The target is a sensor histidine kinase from Euryarchaeota.

Target sequence: MATIDFADYTRNLLDFLSKSYFMESKSIKLNSKIGNVYLGMDTAMPLGMIINELVSNSLKHGFQNAVEGNVNVTLELNGNEFTLEVSDDGIGFPENVDFRKTTSLGLQLVTTLVDQINGTIELERTRGTSFKIHFKELKCKVKV

Starting nanobody, numbered sequentially along the chain: EVQLVESGGGLVQAGGSLRLSCVASGITLSKYGAAWYRQPPGNERDWVATILPDRTIYADSVKGRFTVSRDNAKNTLYLQMNSLEPEDTATYYCWDYGGLIWGQGTLVTVSS

Folding the sequences together gives this model.
Amino acid sequence: MATIDFADYTRNLLDFLSKSYFMESKSIKLNSKIGNVYLGMDTAMPLGMIINELVSNSLKHGFQNAVEGNVNVTLELNGNEFTLEVSDDGIGFPENVDFRKTTSLGLQLVTTLVDQINGTIELERTRGTSFKIHFKELKCKVKV
Amino acid sequence: EVQLVESGGGLVQAGGSLRLSCVASGITLSKYGAAWYRQPPGNERDWVATILPDRTIYADSVKGRFTVSRDNAKNTLYLQMNSLEPEDTATYYCWDYGGLIWGQGTLVTVSS
Repeated sequence: MATIDFADYTRNLLDFLSKSYFMESKSIKLNSKIGNVYLGMDTAMPLGMIINELVSNSLKHGFQNAVEGNVNVTLELNGNEFTLEVSDDGIGFPENVDFRKTTSLGLQLVTTLVDQINGTIELERTRGTSFKIHFKELKCKVKV
Repeated sequence: EVQLVESGGGLVQAGGSLRLSCVASGITLSKYGAAWYRQPPGNERDWVATILPDRTIYADSVKGRFTVSRDNAKNTLYLQMNSLEPEDTATYYCWDYGGLIWGQGTLVTVSS
């Protein structure tokens, strides 16, 4: 029914996660770079759930021995395809773990939600961990 | 004040059942996304189940044993937990993705 300002929604979510996962001896910054994008709830909610899980994983596992770091959430539109990227500059995703086959409950939710928005997900390990999710804007079904 | 309040936790024997409730006040539970998470003692919060407008999604560890439902008239989210195992021992939290809010949690202890 309603669309939401996804930049504002994401900022509020990251503020909440920062407070929820604050480690007393660490300075981990959660950053977002999302333009003026308004999304319907049937798209925004799965994306919010994905962001919640991926950022939580970075905070739980990405900075074991670090005292500083960054987690970045970006959403870009190129043509008619969105790319959501959730990345950290931490220790990186374990080399010998396939994130699609892991028994981690948070990653199972992520892959399920990516499928529900008809997207794809990729993992890059070059400097820390980066998940990239590609999807197209879903057709607006309900008017406010 | 906006809040979610979980209840229904307690001590139960393995193989038993419990029904958890999450009552929202100050907001209407989002029709687009609400979830149950759990935090086992000494461990991190794990996803349990999510309710979407057209389906409910479950973690593999609880699929077939747990059922999420909602009662819009009571602004309440439910988690029916059957065939409980000691590994299900945790504090259970509800989450509303529209309101971006957690509840305070309700403790479930499953004894062997």

Every structure and outcome here reflects how a prediction model sees the interface, and none was measured in a lab.

## Variant 1: Tyr32 and Tyr97

Mutating the binder's tyrosine 32 to aspartate and tyrosine 97 to phenylalanine is expected to hurt. In the starting design, our incumbent, Tyr32 in CDR1 lies against the target's Met41 and Met45. Tyr97 in CDR3 rests on target Met49 and makes a backbone hydrogen bond to target Tyr9. The model cannot place the variant confidently, so its contacts are unknown, though a carboxylate seems a poor partner for methionines.

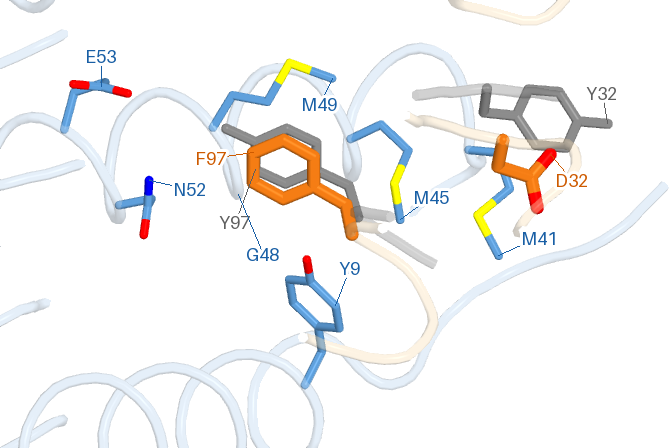
Tyrosine 97 to phenylalanine and tyrosine 32 to aspartate, with old side chains gray, new ones orange, and target residues including Tyr9, Met41, Met45 and Met49 blue. Here and below, any dashes link polar atoms that lie close in one sampled model; the discussion ignores those that don't recur across predictions.

## Variant 2: Tyr32 and Leu100

With tyrosine 32 to serine and leucine 100 to tyrosine, the nanobody underperforms the incumbent in silico. Leu100 in CDR3 normally nestles against the target's Tyr9, Asn12 and Leu13. No reliable pose emerges. Tyrosine may crowd that site, or serine may be too small to cover the methionines.

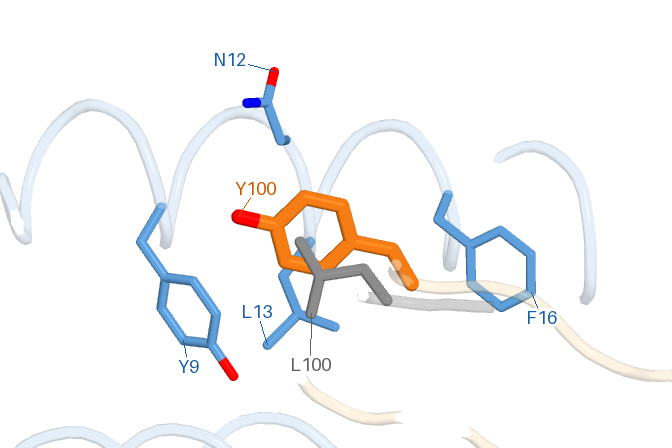
Leucine 100 to tyrosine, beside target Tyr9, Asn12, Leu13 and Phe16.

## Variant 3: Tyr32 and Leu52

Tyrosine 32 to leucine, together with leucine 52 to threonine, makes binding far less likely, by the model. The incumbent's Leu52, in CDR2, touches target Met49, so both mutations shrink side chains that cover methionines. Lost nonpolar contact is a plausible cause, but the variant's placement is too uncertain to confirm it.

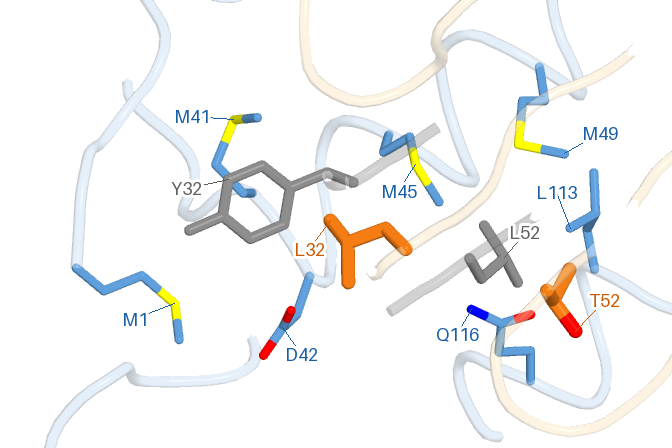
Tyrosine 32 to leucine and leucine 52 to threonine, with target residues including Met41, Met45, Met49 and Leu113.

## Variant 4: Trp95 and Tyr97

Pairing tryptophan 95 to proline with tyrosine 97 to phenylalanine is expected to hurt badly. Trp95 in CDR3 spreads its indole over the target's Leu13 and Phe16. Proline removes that broad surface and constrains the backbone, which could explain why no convincing complex is predicted, although its effect is not isolated.

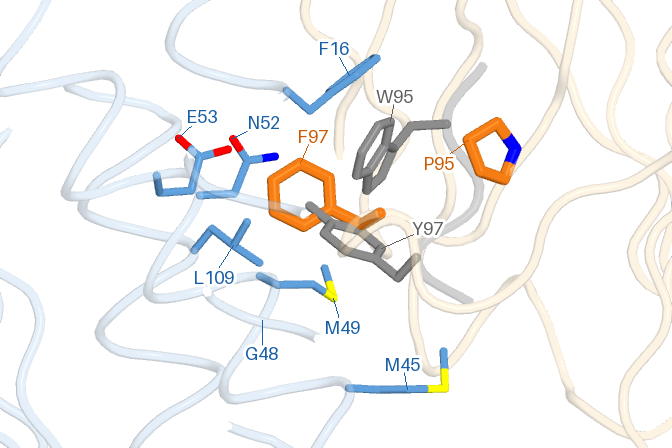
Tryptophan 95 to proline and tyrosine 97 to phenylalanine, near target Phe16, Met45, Met49 and Asn52.

## Variant 5: Gly33

On its own, glycine 33 to glutamate underperforms the incumbent by a wide margin in silico. This CDR1 glycine only grazes target Met49. The mutant has no dependable pose, and my reading is that a long, charged side chain is hard to accommodate so close to a hydrophobic surface.

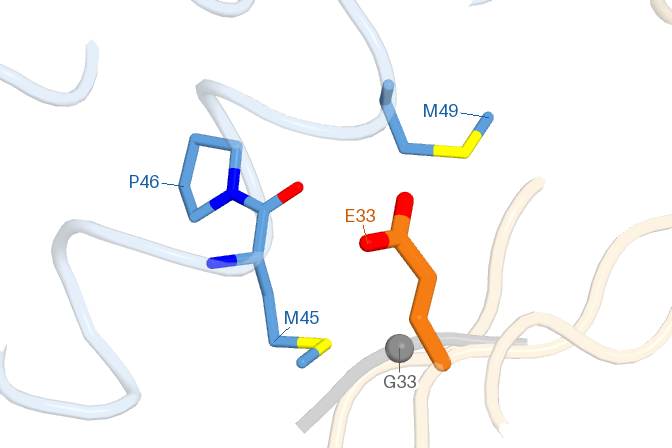
Glycine 33 to glutamate, with target Met45, Pro46 and Met49.

## Variant 6: Gly33 and Leu100

Changing glycine 33 to isoleucine and leucine 100 to tryptophan leaves the nanobody less likely to bind, by the model. Both add bulk, one beside target Met49 and the other against target Tyr9, Asn12 and Leu13. The binding geometry is unresolved, but limited room would fit the earlier variants at both positions.

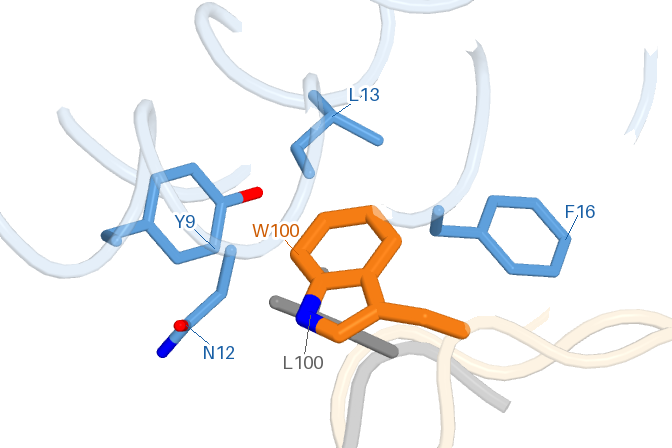
Leucine 100 to tryptophan, alongside target Tyr9, Asn12, Leu13 and Phe16.

## Variant 7: Ile57 and Tyr97

The combination of isoleucine 57 to phenylalanine and tyrosine 97 to phenylalanine underperforms in silico, so the starting design remains the incumbent. Ile57 in CDR2 just brushes the target's Thr112, Leu113 and Gln116, and Tyr97's backbone hydrogen bond should not need the hydroxyl that phenylalanine lacks. These contacts do not explain the loss, and the variant offers no trustworthy pose to inspect.

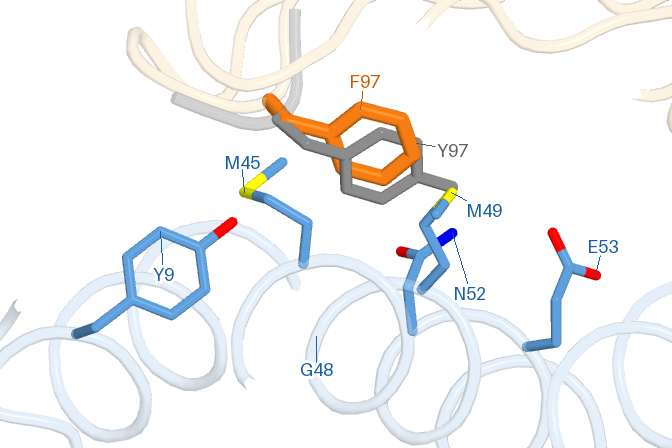
Tyrosine 97 to phenylalanine, among target residues including Tyr9, Met45, Met49 and Asn52.

## Variant 8: Gly98 and Leu100

Glycine 98 to lysine plus leucine 100 to isoleucine makes the nanobody far more likely to bind, by the model, and both CDR3 mutations are carried forward. Gly98 had no consistent contact, whereas Lys98 lies against target Met41 and Met45, presumably using its aliphatic stem. Ile100 keeps leucine's partners and adds target Phe16.

Elsewhere, binder Thr50 loses its packing against target Met49, as does binder Asp60 against target Gln108. Broader hydrophobic coverage by CDR3 probably outweighs this, though neither mutation can take the credit alone.

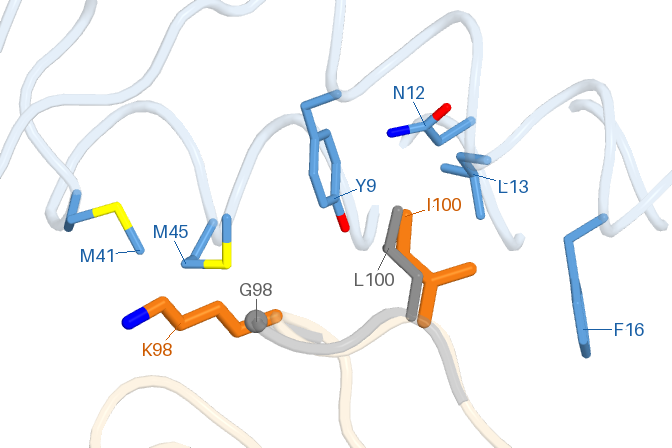
Leucine 100 to isoleucine and glycine 98 to lysine, with target Tyr9, Asn12, Leu13, Phe16, Met41 and Met45.

## Variant 9: Arg55

Arginine 55 to lysine, in CDR2, performs about level with the new incumbent in silico and is not kept. Arg55 hydrogen-bonds to target Gln116, which lysine hardly reaches, while binder Ile57 gains contact with target Leu109. Either the changes offset each other or that hydrogen bond contributes little.

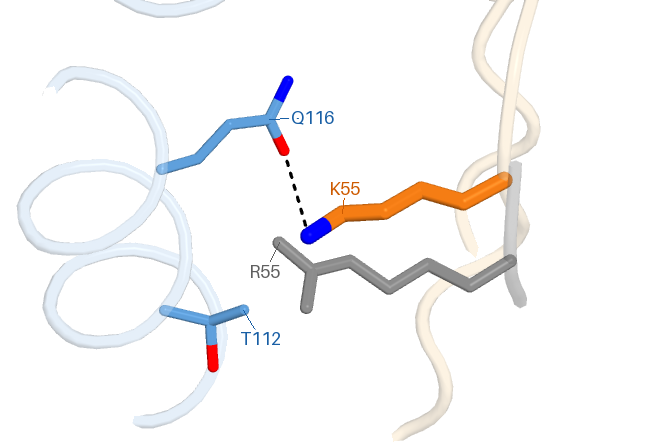
Arginine 55 to lysine, next to target Thr112 and Gln116.

## Variant 10: Tyr32 and Ile100

Taking tyrosine 32 to asparagine and isoleucine 100 to valine is expected to hurt severely. Asparagine removes the ring that covers target Met41 and Met45, and valine shortens the side chain that meets target Tyr9, Asn12, Leu13 and Phe16. Both patches may be left underpacked, though the model settles on no clear arrangement.

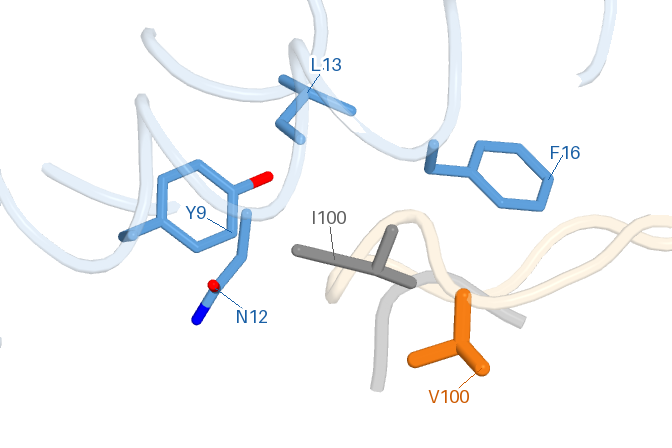
Isoleucine 100 to valine, facing target Tyr9, Asn12, Leu13 and Phe16.

## Variant 11: Pro53

The single mutation of proline 53 to arginine outperforms the incumbent in silico and is retained. Proline had no lasting contact from this CDR2 position, while arginine forms a salt bridge with target Asp42, beside the methionine patch. That charge pairing is the likeliest source of the gain.

The rest of the interface adjusts too. Binder Tyr32 now touches Asp42, and in the framework Glu44 forms a salt bridge with target Lys60 and Asp46 meets target Leu105. Hydrogen bonds from binder Tyr37 to target Asn52 and from binder Asp60 to target Gln108 disappear.

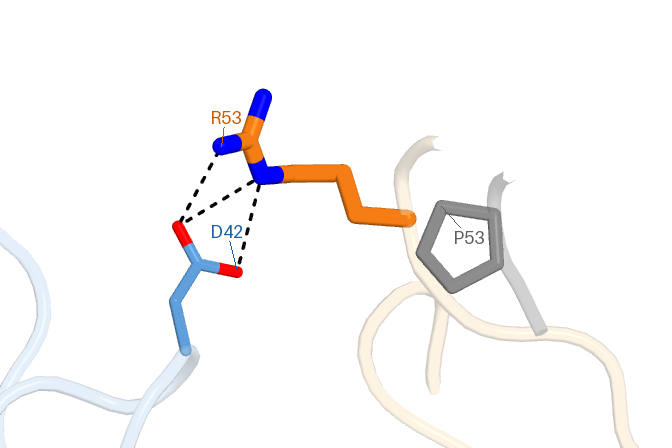
Proline 53 to arginine, with target Asp42.

## Variant 12: Thr50 and Ile100

By the model, a variant carrying threonine 50 to aspartate and isoleucine 100 to valine is much less likely to bind. In the current incumbent, Thr50 in CDR2 sits against target Met49, where aspartate could bury an unpaired charge. There is no credible pose to check, and valine, which also appeared in variant 10, may share the blame.

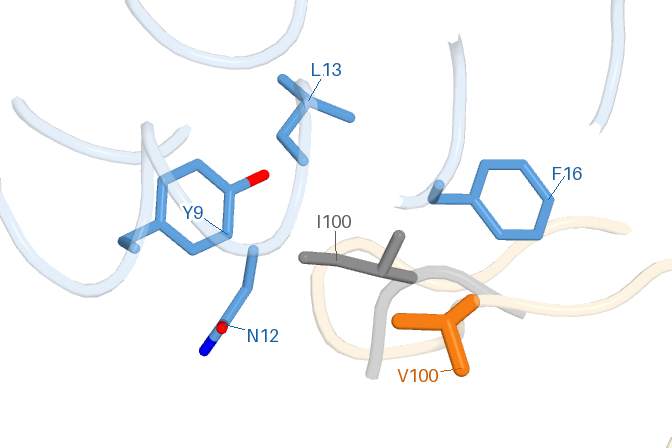
Isoleucine 100 to valine, overlaid on the incumbent's pose, with target Tyr9, Asn12, Leu13 and Phe16.

## Variant 13: Asp54 and Tyr97

Aspartate 54 to glutamate with tyrosine 97 to serine is expected to help, and this variant becomes the incumbent. In CDR2, Asp54 only skimmed target Gln116, and Glu54 has no regular partner. Ser97 preserves the backbone hydrogen bond to target Tyr9 and the contact with Met49, and adds hydrogen bonds to Tyr9 and the backbone of target Met45.

Binder Leu52 shifts from target Met49 to Leu113, and binder Arg55 loses its packing against Gln116 while keeping the hydrogen bond. The contacts suggest that serine's small, well-placed hydroxyl is responsible, but the mutations are not tested separately.

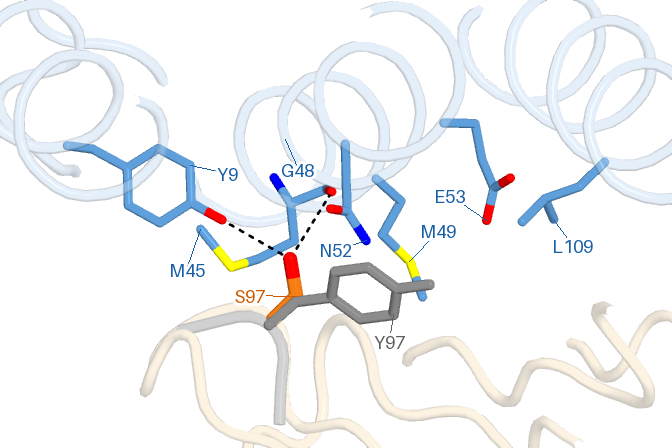
Tyrosine 97 to serine, with target residues including Tyr9, Met45, Gly48 and Met49.

## Variant 14: Leu52

Leucine 52 to lysine underperforms heavily in silico. Leu52 now lies against the target's Leu113 and Gln116, and with lysine there the model loses confidence in the complex. The cost of burying a charge is a reasonable explanation, and a need for nonpolar packing here would also fit the threonine in variant 3.

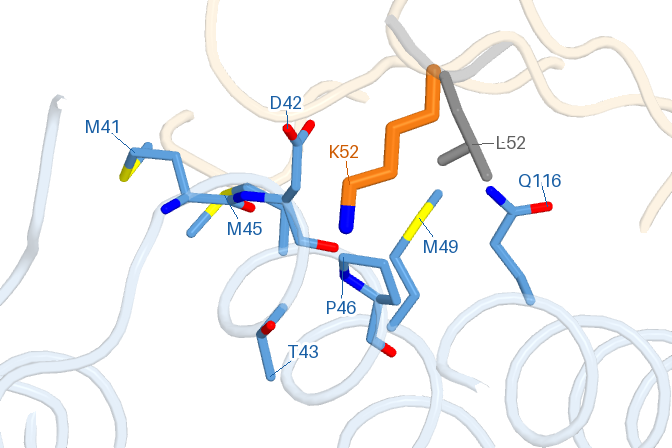
Leucine 52 to lysine, superimposed on the incumbent's pose, near target Asp42, Met45, Met49 and Gln116.

## Variant 15: Arg53 and Ser97

Mutating arginine 53 to proline and serine 97 to glutamate is expected to hurt, and neither is kept. Proline gives up the salt bridge and packing with target Asp42. Glu97 still hydrogen-bonds to target Tyr9 and lies along Met45, Gly48 and Met49, bonding to the backbone of Met49 in place of Met45.

Binder Arg45 gains a backbone hydrogen bond to target Lys60, but binder Leu52 and Trp95 lose target Leu113 and Leu13, respectively. Variant 11 suggests that losing the arginine accounts for at least part of the decline, leaving glutamate's own effect unclear.

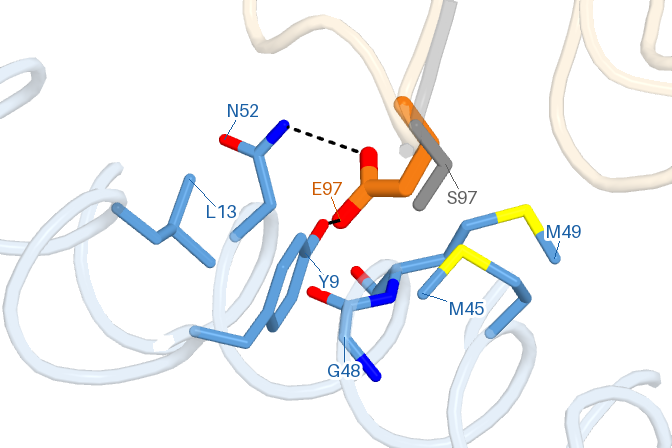
Serine 97 to glutamate, with target Tyr9, Leu13, Met45, Gly48, Met49 and Asn52.

## The final design and what the target wants

The best design is variant 13, which by the model is far more likely to bind than the start. It carries proline 53 to arginine, aspartate 54 to glutamate, tyrosine 97 to serine, glycine 98 to lysine and leucine 100 to isoleucine.

Final sequence: EVQLVESGGGLVQAGGSLRLSCVASGITLSKYGAAWYRQPPGNERDWVATILRERTIYADSVKGRFTVSRDNAKNTLYLQMNSLEPEDTATYYCWDSKGIIWGQGTLVTVSS

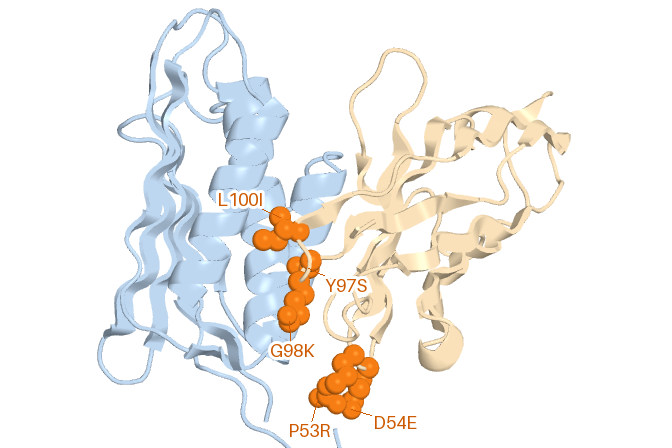
The whole final complex, with the target pale blue, the binder pale orange and side chains that differ from the start as orange spheres.

The predictions favor a binder that covers the target's hydrophobic helical surface closely. Binder Trp95, Ile100 and Trp102 gather around target Phe16, while Tyr32 and Lys98 cover the patch around target Met41. Leucine suits position 52, against target Leu113. The framework, never mutated here, contributes Trp47 against target Leu105 and Leu109, with Tyr37 and Glu44 pairing with target Glu53 and Lys60.

Polar side chains are favored where they find a partner: arginine at 53 opposite target Asp42, the only gain traced to a single mutation, and probably serine at 97. Position 55 accepts arginine or lysine.

The predictions argue most directly against glutamate at 33 and lysine at 52. More tentatively, because these mutations came in pairs, they disfavor losing the aromatic ring at 32 or 95, adding bulk at 33, placing aspartate at 50, and giving position 100 either an aromatic side chain or the shorter valine.